# Reshaping an antibody against a mycobacterial anti-sigma factor antagonist

The starting design is an antibody Fv, a pair of heavy-chain and light-chain variable domains, with no reliably modelled position on its target, an anti-sigma factor antagonist from Mycobacterium. All structures and binding effects here are computed, not measured.

The target: MNLTLTSDSTSQSAILHIDGDVEYTTASALVEAAGKLLADHPVLRDLHLDCAQMTLCDSAGISALLTIHLRTSAAGVHLHLDRRPDFLERLLDITGILEHLTAAPNVRSRRRADAVDMADESGVV

The starting design: VH: EVQLQQSGPELVKPGASVKMSCKASGYLSFFDIFHWVKQKPGQGLEWIGYIPLEFGLFKYNEKFKGKATLTSDKSSSTAYMELSSLASEDSAVYYCARVDKETPEEYWGQGTLVTVSA VL: NIMMTQSPSSLAVSAGEKVTMSCKSSQSLLRSRFNENLLAWYQQKPGQSPKLLIYWASNRASGVPDRFTGSGSGTDFTLTISSVQAEDLAVYYCHQWYSTNTFGGGTKLEIK

Predicted starting complex, target first:
Amino acid sequence: MNLTLTSDSTSQSAILHIDGDVEYTTASALVEAAGKLLADHPVLRDLHLDCAQMTLCDSAGISALLTIHLRTSAAGVHLHLDRRPDFLERLLDITGILEHLTAAPNVRSRRRADAVDMADESGVV
Amino acid sequence: EVQLQQSGPELVKPGASVKMSCKASGYLSFFDIFHWVKQKPGQGLEWIGYIPLEFGLFKYNEKFKGKATLTSDKSSSTAYMELSSLASEDSAVYYCARVDKETPEEYWGQGTLVTVSA
Amino acid sequence: NIMMTQSPSSLAVSAGEKVTMSCKSSQSLLRSRFNENLLAWYQQKPGQSPKLLIYWASNRASGVPDRFTGSGSGTDFTLTISSVQAEDLAVYYCHQWYSTNTFGGGTKLEIK
Repeated sequence: MNLTLTSDSTSQSAILHIDGDVEYTTASALVEAAGKLLADHPVLRDLHLDCAQMTLCDSAGISALLTIHLRTSAAGVHLHLDRRPDFLERLLDITGILEHLTAAPNVRSRRRADAVDMADESGVV
Repeated sequence: EVQLQQSGPELVKPGASVKMSCKASGYLSFFDIFHWVKQKPGQGLEWIGYIPLEFGLFKYNEKFKGKATLTSDKSSSTAYMELSSLASEDSAVYYCARVDKETPEEYWGQGTLVTVSA
Repeated sequence: NIMMTQSPSSLAVSAGEKVTMSCKSSQSLLRSRFNENLLAWYQQKPGQSPKLLIYWASNRASGVPDRFTGSGSGTDFTLTISSVQAEDLAVYYCHQWYSTNTFGGGTKLEIK
């Protein structure tokens, strides 16, 4: 698995390009890369995972995406899964987790608790 | 071969709650999803919602929000549905169904009859 | 919300006859990315759980006899039984999962 980073000049949007398999031997590296990106870019608003060259995603891969979503949500960053290949699109559709993984972050943390999260579930605990 | 065994029939009073189970036997995948479906006597099928076995993310038909609560327990391969504030319109057979993500095959439980009697 | 309308609500035929039943949706069920219609047909025999017959409008599920044929696309779908058998006594439901999940009202098939 190879990971490359592209960010815009404002550091508010970043793209993490995924090339290869996301499975139990590589999934932790993806989580670590996303975590470091969030730490290094405190003004980030959008994180895009470019999935066009992803070749495999097993249960460890799904767990990694869920972990990344938890961290992006906690940081007020919107996670996107861009250019999903057919196998990934079917996997996320069948499991029903795509909407959760790409949901906008809780606006309460961005507005210092002025808003009530109107969604009745908050995802993985 | 997967089989789904649902909990037995329930006779309950209005205002009560009931929690039913759907236990899977055989091999289960991390990506398995359990659907719940209602059927009133002599009537058609109505989708309630689904829950993935491995994680607590769920989707409900808006009609059943506040009525049904879906949970799962991976260690026992069991999905649960709780119905609250039961009324006569909740008298039905409730089915669970497992979707196989690799082949669009479905496995259905035998149904749980719920009767709400004044 | 997608409405699903089945017709007729019931019919009776003799064994060996051809049966055709209709399912119509209030909006297209075609997922264009995969060229797939997100429509299934279910059979429910008296006193039994539903059984999947057809998925993606035209694909037979495992173990389903060749006499069952699904056809159609977009908003108009048909289930055909080419030579009805006595064991085909059931209610037949269409089901969409394009947006949420909706079942049709069913078509009851009786054998004279």

Residues are numbered sequentially along each chain, not by an antibody scheme. Each trial edits the working design, the best one so far.

## Heavy-chain CDR-H2 and light-chain CDR-L1

Trial 1 changes heavy-chain Phe55 to Asn, and the predicted interaction is undermined. A small polar amide replaces an aromatic ring in CDR-H2, but neither version settles on the target, so contacts cannot explain the loss.

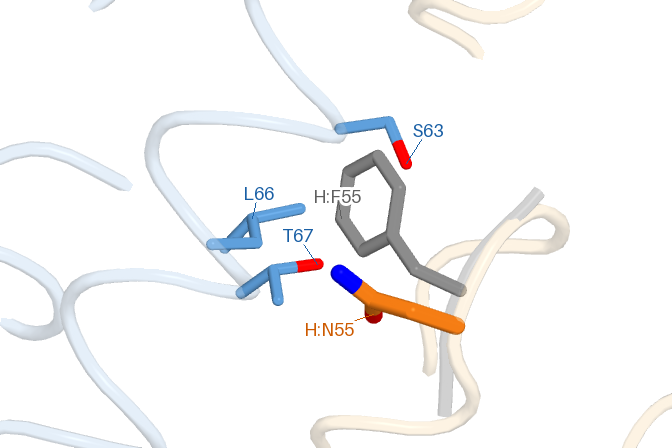
Heavy-chain Phe55 to Asn near target Ser63, Leu66 and Thr67, with the old binder laid onto the new pose (old side chain gray, new orange, target blue). Only one of the repeated predictions is pictured each time, with dashes for its possible hydrogen bonds; the text goes by what most predictions agree on, which may be fewer bonds.

Trial 2 pairs heavy-chain Phe58 to Gln with light-chain Phe34 to Leu, and its predicted affinity comes out behind the working design's. CDR-H2 and CDR-L1 each give up a ring, and the pose stays too uncertain to say why that matters.

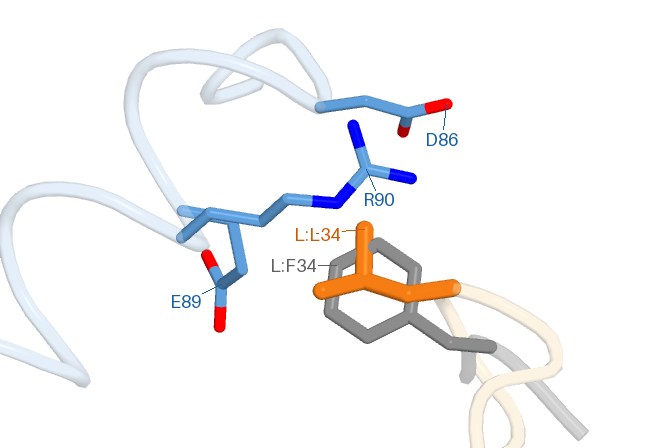
Light-chain Phe34 to Leu, with target Asp86, Glu89 and Arg90.

After trial 3, heavy-chain Gly56 to Arg with Leu57 to Ile, the binder is predicted to bind tighter. A credible pose emerges, with Ile57 against target Leu66, Ile97 and His100, a largely nonpolar patch suited to its branched hydrocarbon. Arg56 makes no lasting contact, though replacing glycine may stiffen the loop. Neither edit can take sole credit, and both enter the working design.

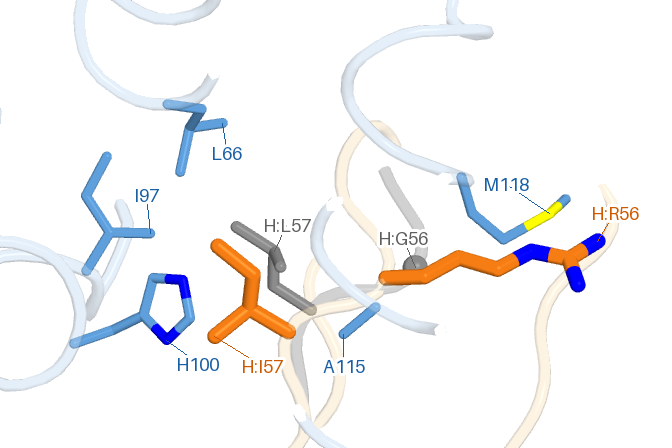
Heavy-chain Gly56 to Arg and Leu57 to Ile near target Leu66, Ile97 and His100, with the old binder laid onto the new pose.

Trial 4 combines heavy-chain Phe55 to Tyr with light-chain Arg33 to Lys, and the modelled interaction is badly undermined. Phe55 had rested on target Ile62 and Leu66. Arg33 had formed salt bridges with target Asp86 and Glu89 and a hydrogen bond to the backbone of Arg84. Lysine keeps the charge but lacks arginine's broad fan of hydrogen-bond donors, which may matter here. The variant has no dependable pose to check that against.

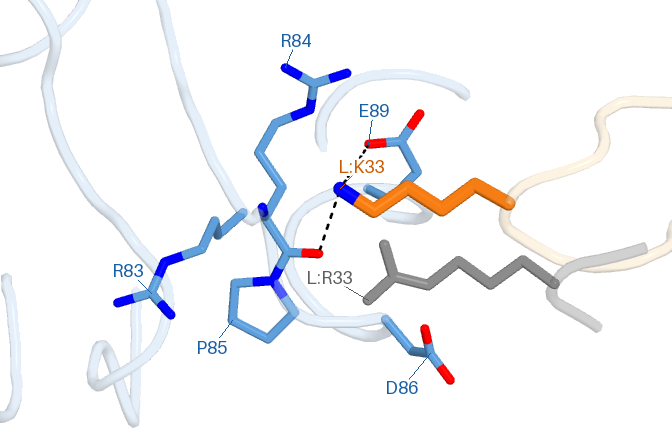
Light-chain Arg33 to Lys, with target Arg84, Asp86 and Glu89.

Trial 5 takes heavy-chain Tyr50 to Trp and light-chain Phe34 to Met, and predicted affinity falls far behind. Tyr50, in CDR-H2, had hydrogen-bonded to the backbone of target Gly96, while Phe34 lay across the helical target residues Asp86, Glu89 and Arg90. Tryptophan is bulkier and places its donor differently, and methionine has no flat face. The pose becomes uncertain.

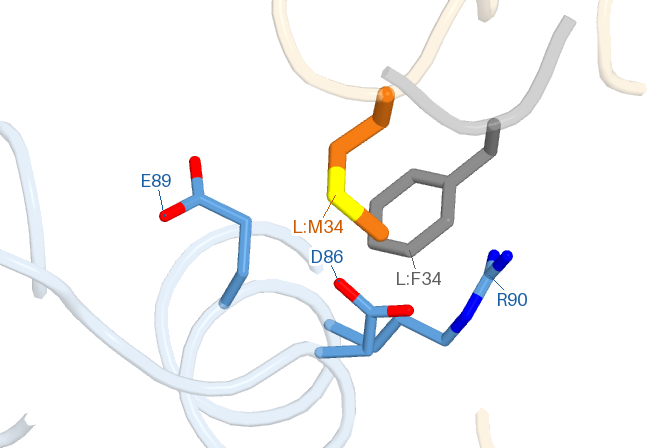
Light-chain Phe34 to Met, with target Asp86, Glu89 and Arg90.

After trial 6, heavy-chain Tyr50 to Ala with light-chain Phe34 to Val, the binder is expected to bind much more loosely. Alanine cannot supply the side-chain hydrogen bond, valine covers less helix, and the pose again dissolves. With both larger and smaller replacements faring poorly, tyrosine may be a specific fit, although the accompanying Phe34 edits could explain both losses.

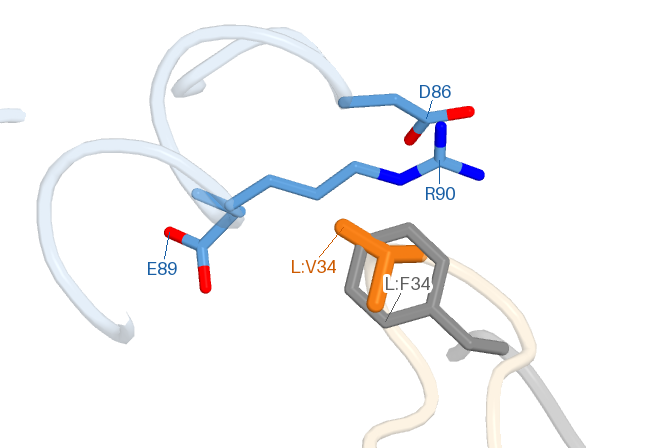
Light-chain Phe34 to Val, with target Asp86, Glu89 and Arg90.

## Around target Thr95 and its flanks

Trial 7 changes heavy-chain Pro52 to Asn, and the predicted interaction is greatly reinforced. Proline only grazed target Thr95, whereas asparagine hydrogen-bonds to its backbone. The pose shifts, giving heavy-chain Phe30 new packing on target Leu91 and Thr95, and heavy-chain Phe31 on target Ile94. Backbone groups near a helix end often have bonding capacity to spare, so the amide plausibly anchors CDR-H2 there. This lone edit joins the working design.

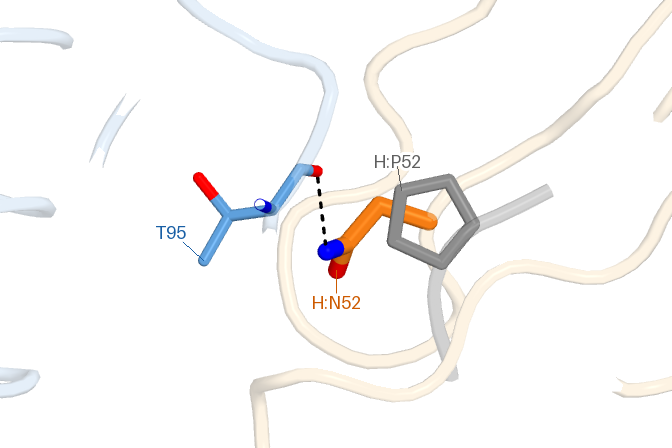
Heavy-chain Pro52 to Asn, with target Thr95.

Trial 8 pairs heavy-chain Lys59 to Asn with light-chain Arg33 to Tyr, and computed affinity comes out far behind. Lys59, in CDR-H2, had a salt bridge to target Glu99, which asparagine scarcely reaches. Tyr33 hydrogen-bonds to target Arg84 and Asp86, but cannot replace the salt bridges to Asp86 and Glu89. Light-chain Phe34 also slips off target Asp86. Losing positive charge at two acidic sites is a likely cause.

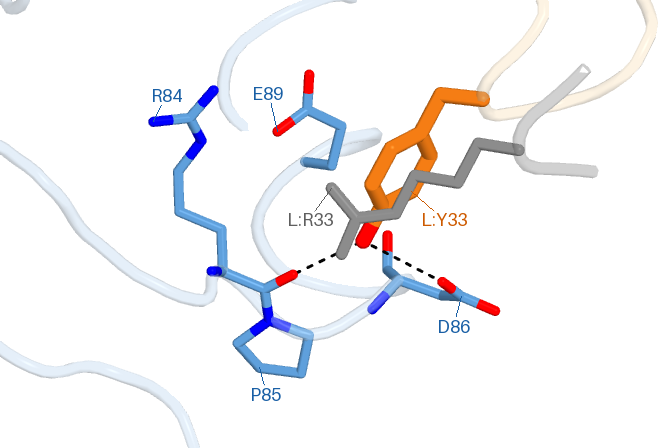
Light-chain Arg33 to Tyr, with target Arg84, Asp86 and Glu89.

After trial 9, heavy-chain Ile33 to Val with Phe55 to Tyr, the binder is predicted to bind about as before, so the working design stays. Valine, in CDR-H1, keeps isoleucine's contact with target Thr95. Tyr55 still covers target Ile62 and Leu66, and trades packing on Ser59 for a hydrogen bond to its backbone. This tolerance casts suspicion on light-chain Lys33 in trial 4, though the surrounding design has since changed.

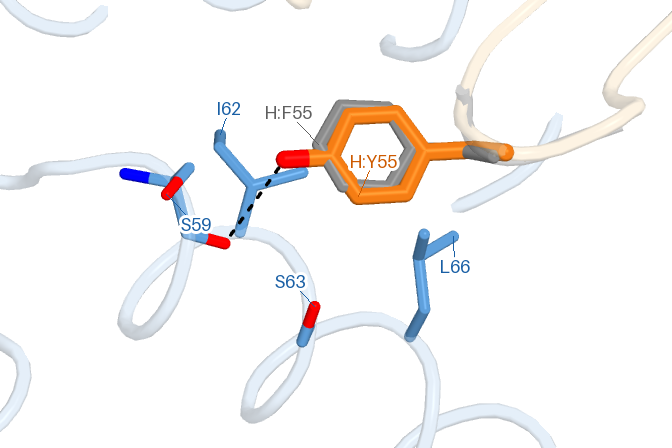
Heavy-chain Phe55 to Tyr, with target Ser59, Ile62 and Leu66.

Trial 10 makes heavy-chain Ile33 to Leu and light-chain Asn37 to Gln, and the modelled interaction is reinforced. Leucine branches farther from the backbone and touches target Gly96 as well as Thr95. Light-chain position 37, in CDR-L1, has no stable contact either way. Meanwhile heavy-chain Phe31, Lys59 and Glu102 lose packing on target Leu91, Glu99 and Ile94, respectively, so contacts only partly explain the gain. Both edits are carried forward.

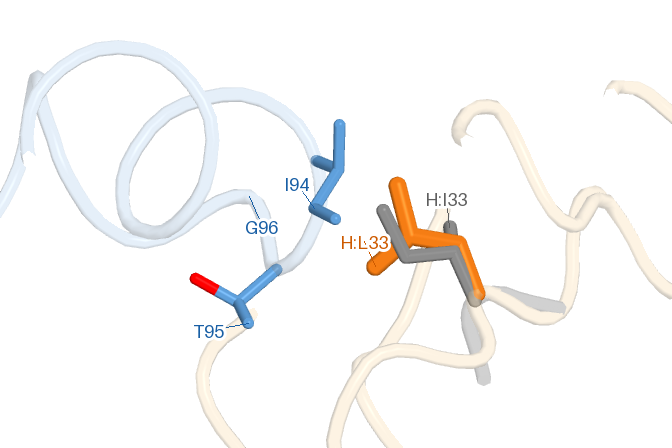
Heavy-chain Ile33 to Leu near target Ile94, Thr95 and Gly96, with the old binder laid onto the new pose.

## The rim of the interface

Trial 11 combines heavy-chain Phe31 to Glu with Phe58 to Ala, and predicted affinity comes out about even. Glu31 retains the ring's contacts with target Ile94 and Thr95 and adds Leu91, while Ala58 lets go of target Val124. As the pose shifts, heavy-chain Glu102 gains a salt bridge to target Arg90 and packs on Ile94, which heavy-chain Lys101 leaves. Gains and losses may cancel, and neither edit is kept.

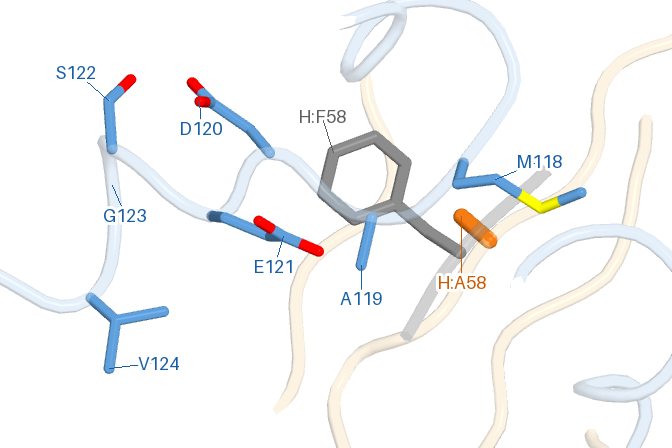
Heavy-chain Phe58 to Ala, with the target stretch from Met118 to Val124.

After trial 12, heavy-chain Lys59 to His with light-chain Phe34 to Asn, the binder is expected to bind more loosely. His59 hydrogen-bonds to the backbone of target Gly96 and touches Glu99 and Ser122, but the salt bridge is gone. Asn34 loses the ring's hold on target Asp86, Glu89 and Arg90. Heavy-chain Glu102 gains packing on target Ile94, yet the new contacts apparently fall short of repaying the lost charge pair and aromatic surface.

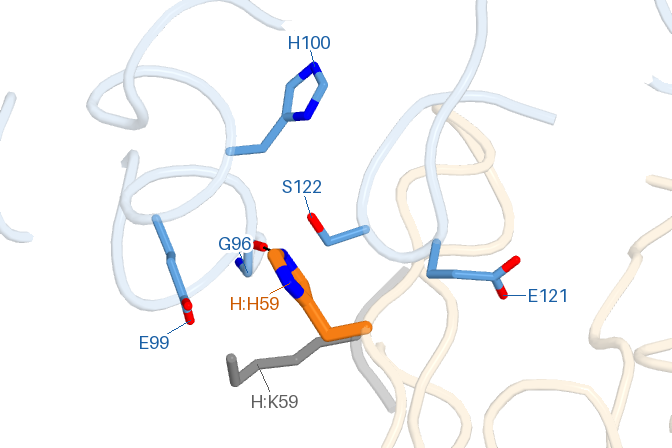
Heavy-chain Lys59 to His, with target Gly96, Glu99 and Ser122.

Trial 13 changes light-chain Arg31 to Gln, and the predicted interaction is essentially undisturbed. This CDR-L1 arginine formed a salt bridge with target Asp93 but also sat near the like-charged target Arg90. Glutamine engages neither, so attraction and repulsion may disappear together. Elsewhere, heavy-chain Lys65 picks up target Asp120. The working design keeps its arginine.

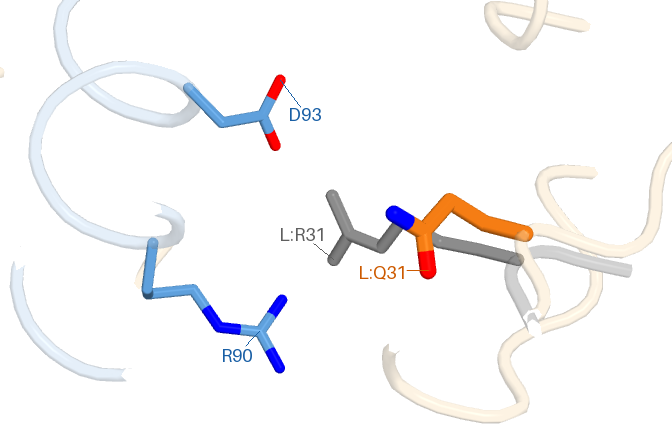
Light-chain Arg31 to Gln, with target Arg90 and Asp93.

Trial 14 takes heavy-chain Phe31 to Tyr, and computed affinity comes out roughly level. Either ring rests on target Ile94 and Thr95, and the added hydroxyl finds no hydrogen-bond partner on the target. Phenylalanine stays.

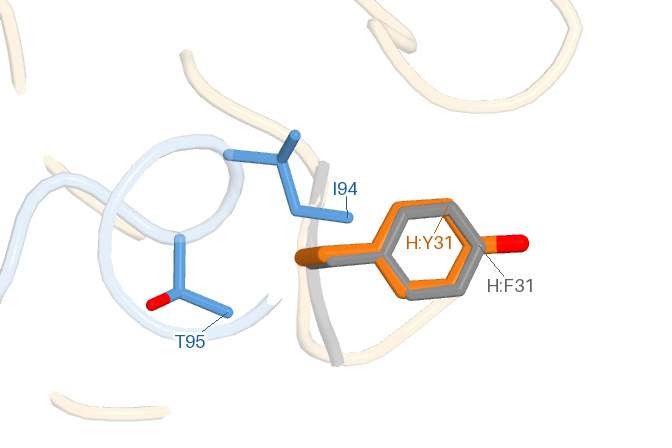
Heavy-chain Phe31 to Tyr, with target Ile94 and Thr95.

## What this target wants

The best design overall comes from trial 10. It carries heavy-chain Leu33, Asn52, Arg56 and Ile57 with light-chain Gln37. Its interface is modelled with confidence, and it is predicted to bind far better than the start.

The final design: VH: EVQLQQSGPELVKPGASVKMSCKASGYLSFFDLFHWVKQKPGQGLEWIGYINLEFRIFKYNEKFKGKATLTSDKSSSTAYMELSSLASEDSAVYYCARVDKETPEEYWGQGTLVTVSA VL: NIMMTQSPSSLAVSAGEKVTMSCKSSQSLLRSRFNEQLLAWYQQKPGQSPKLLIYWASNRASGVPDRFTGSGSGTDFTLTISSVQAEDLAVYYCHQWYSTNTFGGGTKLEIK

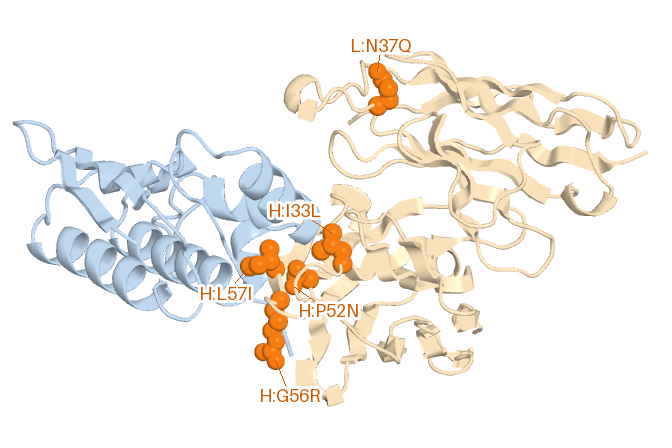
The final complex, target pale blue and binder pale orange, with side chains that differ from the start as orange spheres.

At the centre, the predictions favor hydrogen bonds to the target's backbone, from heavy-chain Asn52 to Thr95 and from heavy-chain Tyr50 to Gly96. Asn52 is the one gain traced to a single edit. Around these they favor nonpolar packing by the heavy chain: Phe30 on target Ser59, Leu91 and Thr95, Leu33 on Thr95 and Gly96, an aromatic ring at 55 on Ile62 and Leu66, and Ile57 on Leu66, Ile97 and His100.

On the acidic flanks, they favor light-chain Arg33 at target Asp86 and Glu89, the ring of light-chain Phe34 beside it, and heavy-chain Lys59 at target Glu99. Light-chain Glu36 adds a salt bridge to target Arg90, though it was never varied. Heavy-chain positions 31 and 58 and light-chain position 31 look more forgiving.

The edits to avoid are proline at heavy-chain 52, asparagine at heavy-chain 55, and replacements for heavy-chain Tyr50 and Lys59 or light-chain Arg33 and Phe34. Those last four were only changed in paired edits, so their individual importance remains an inference.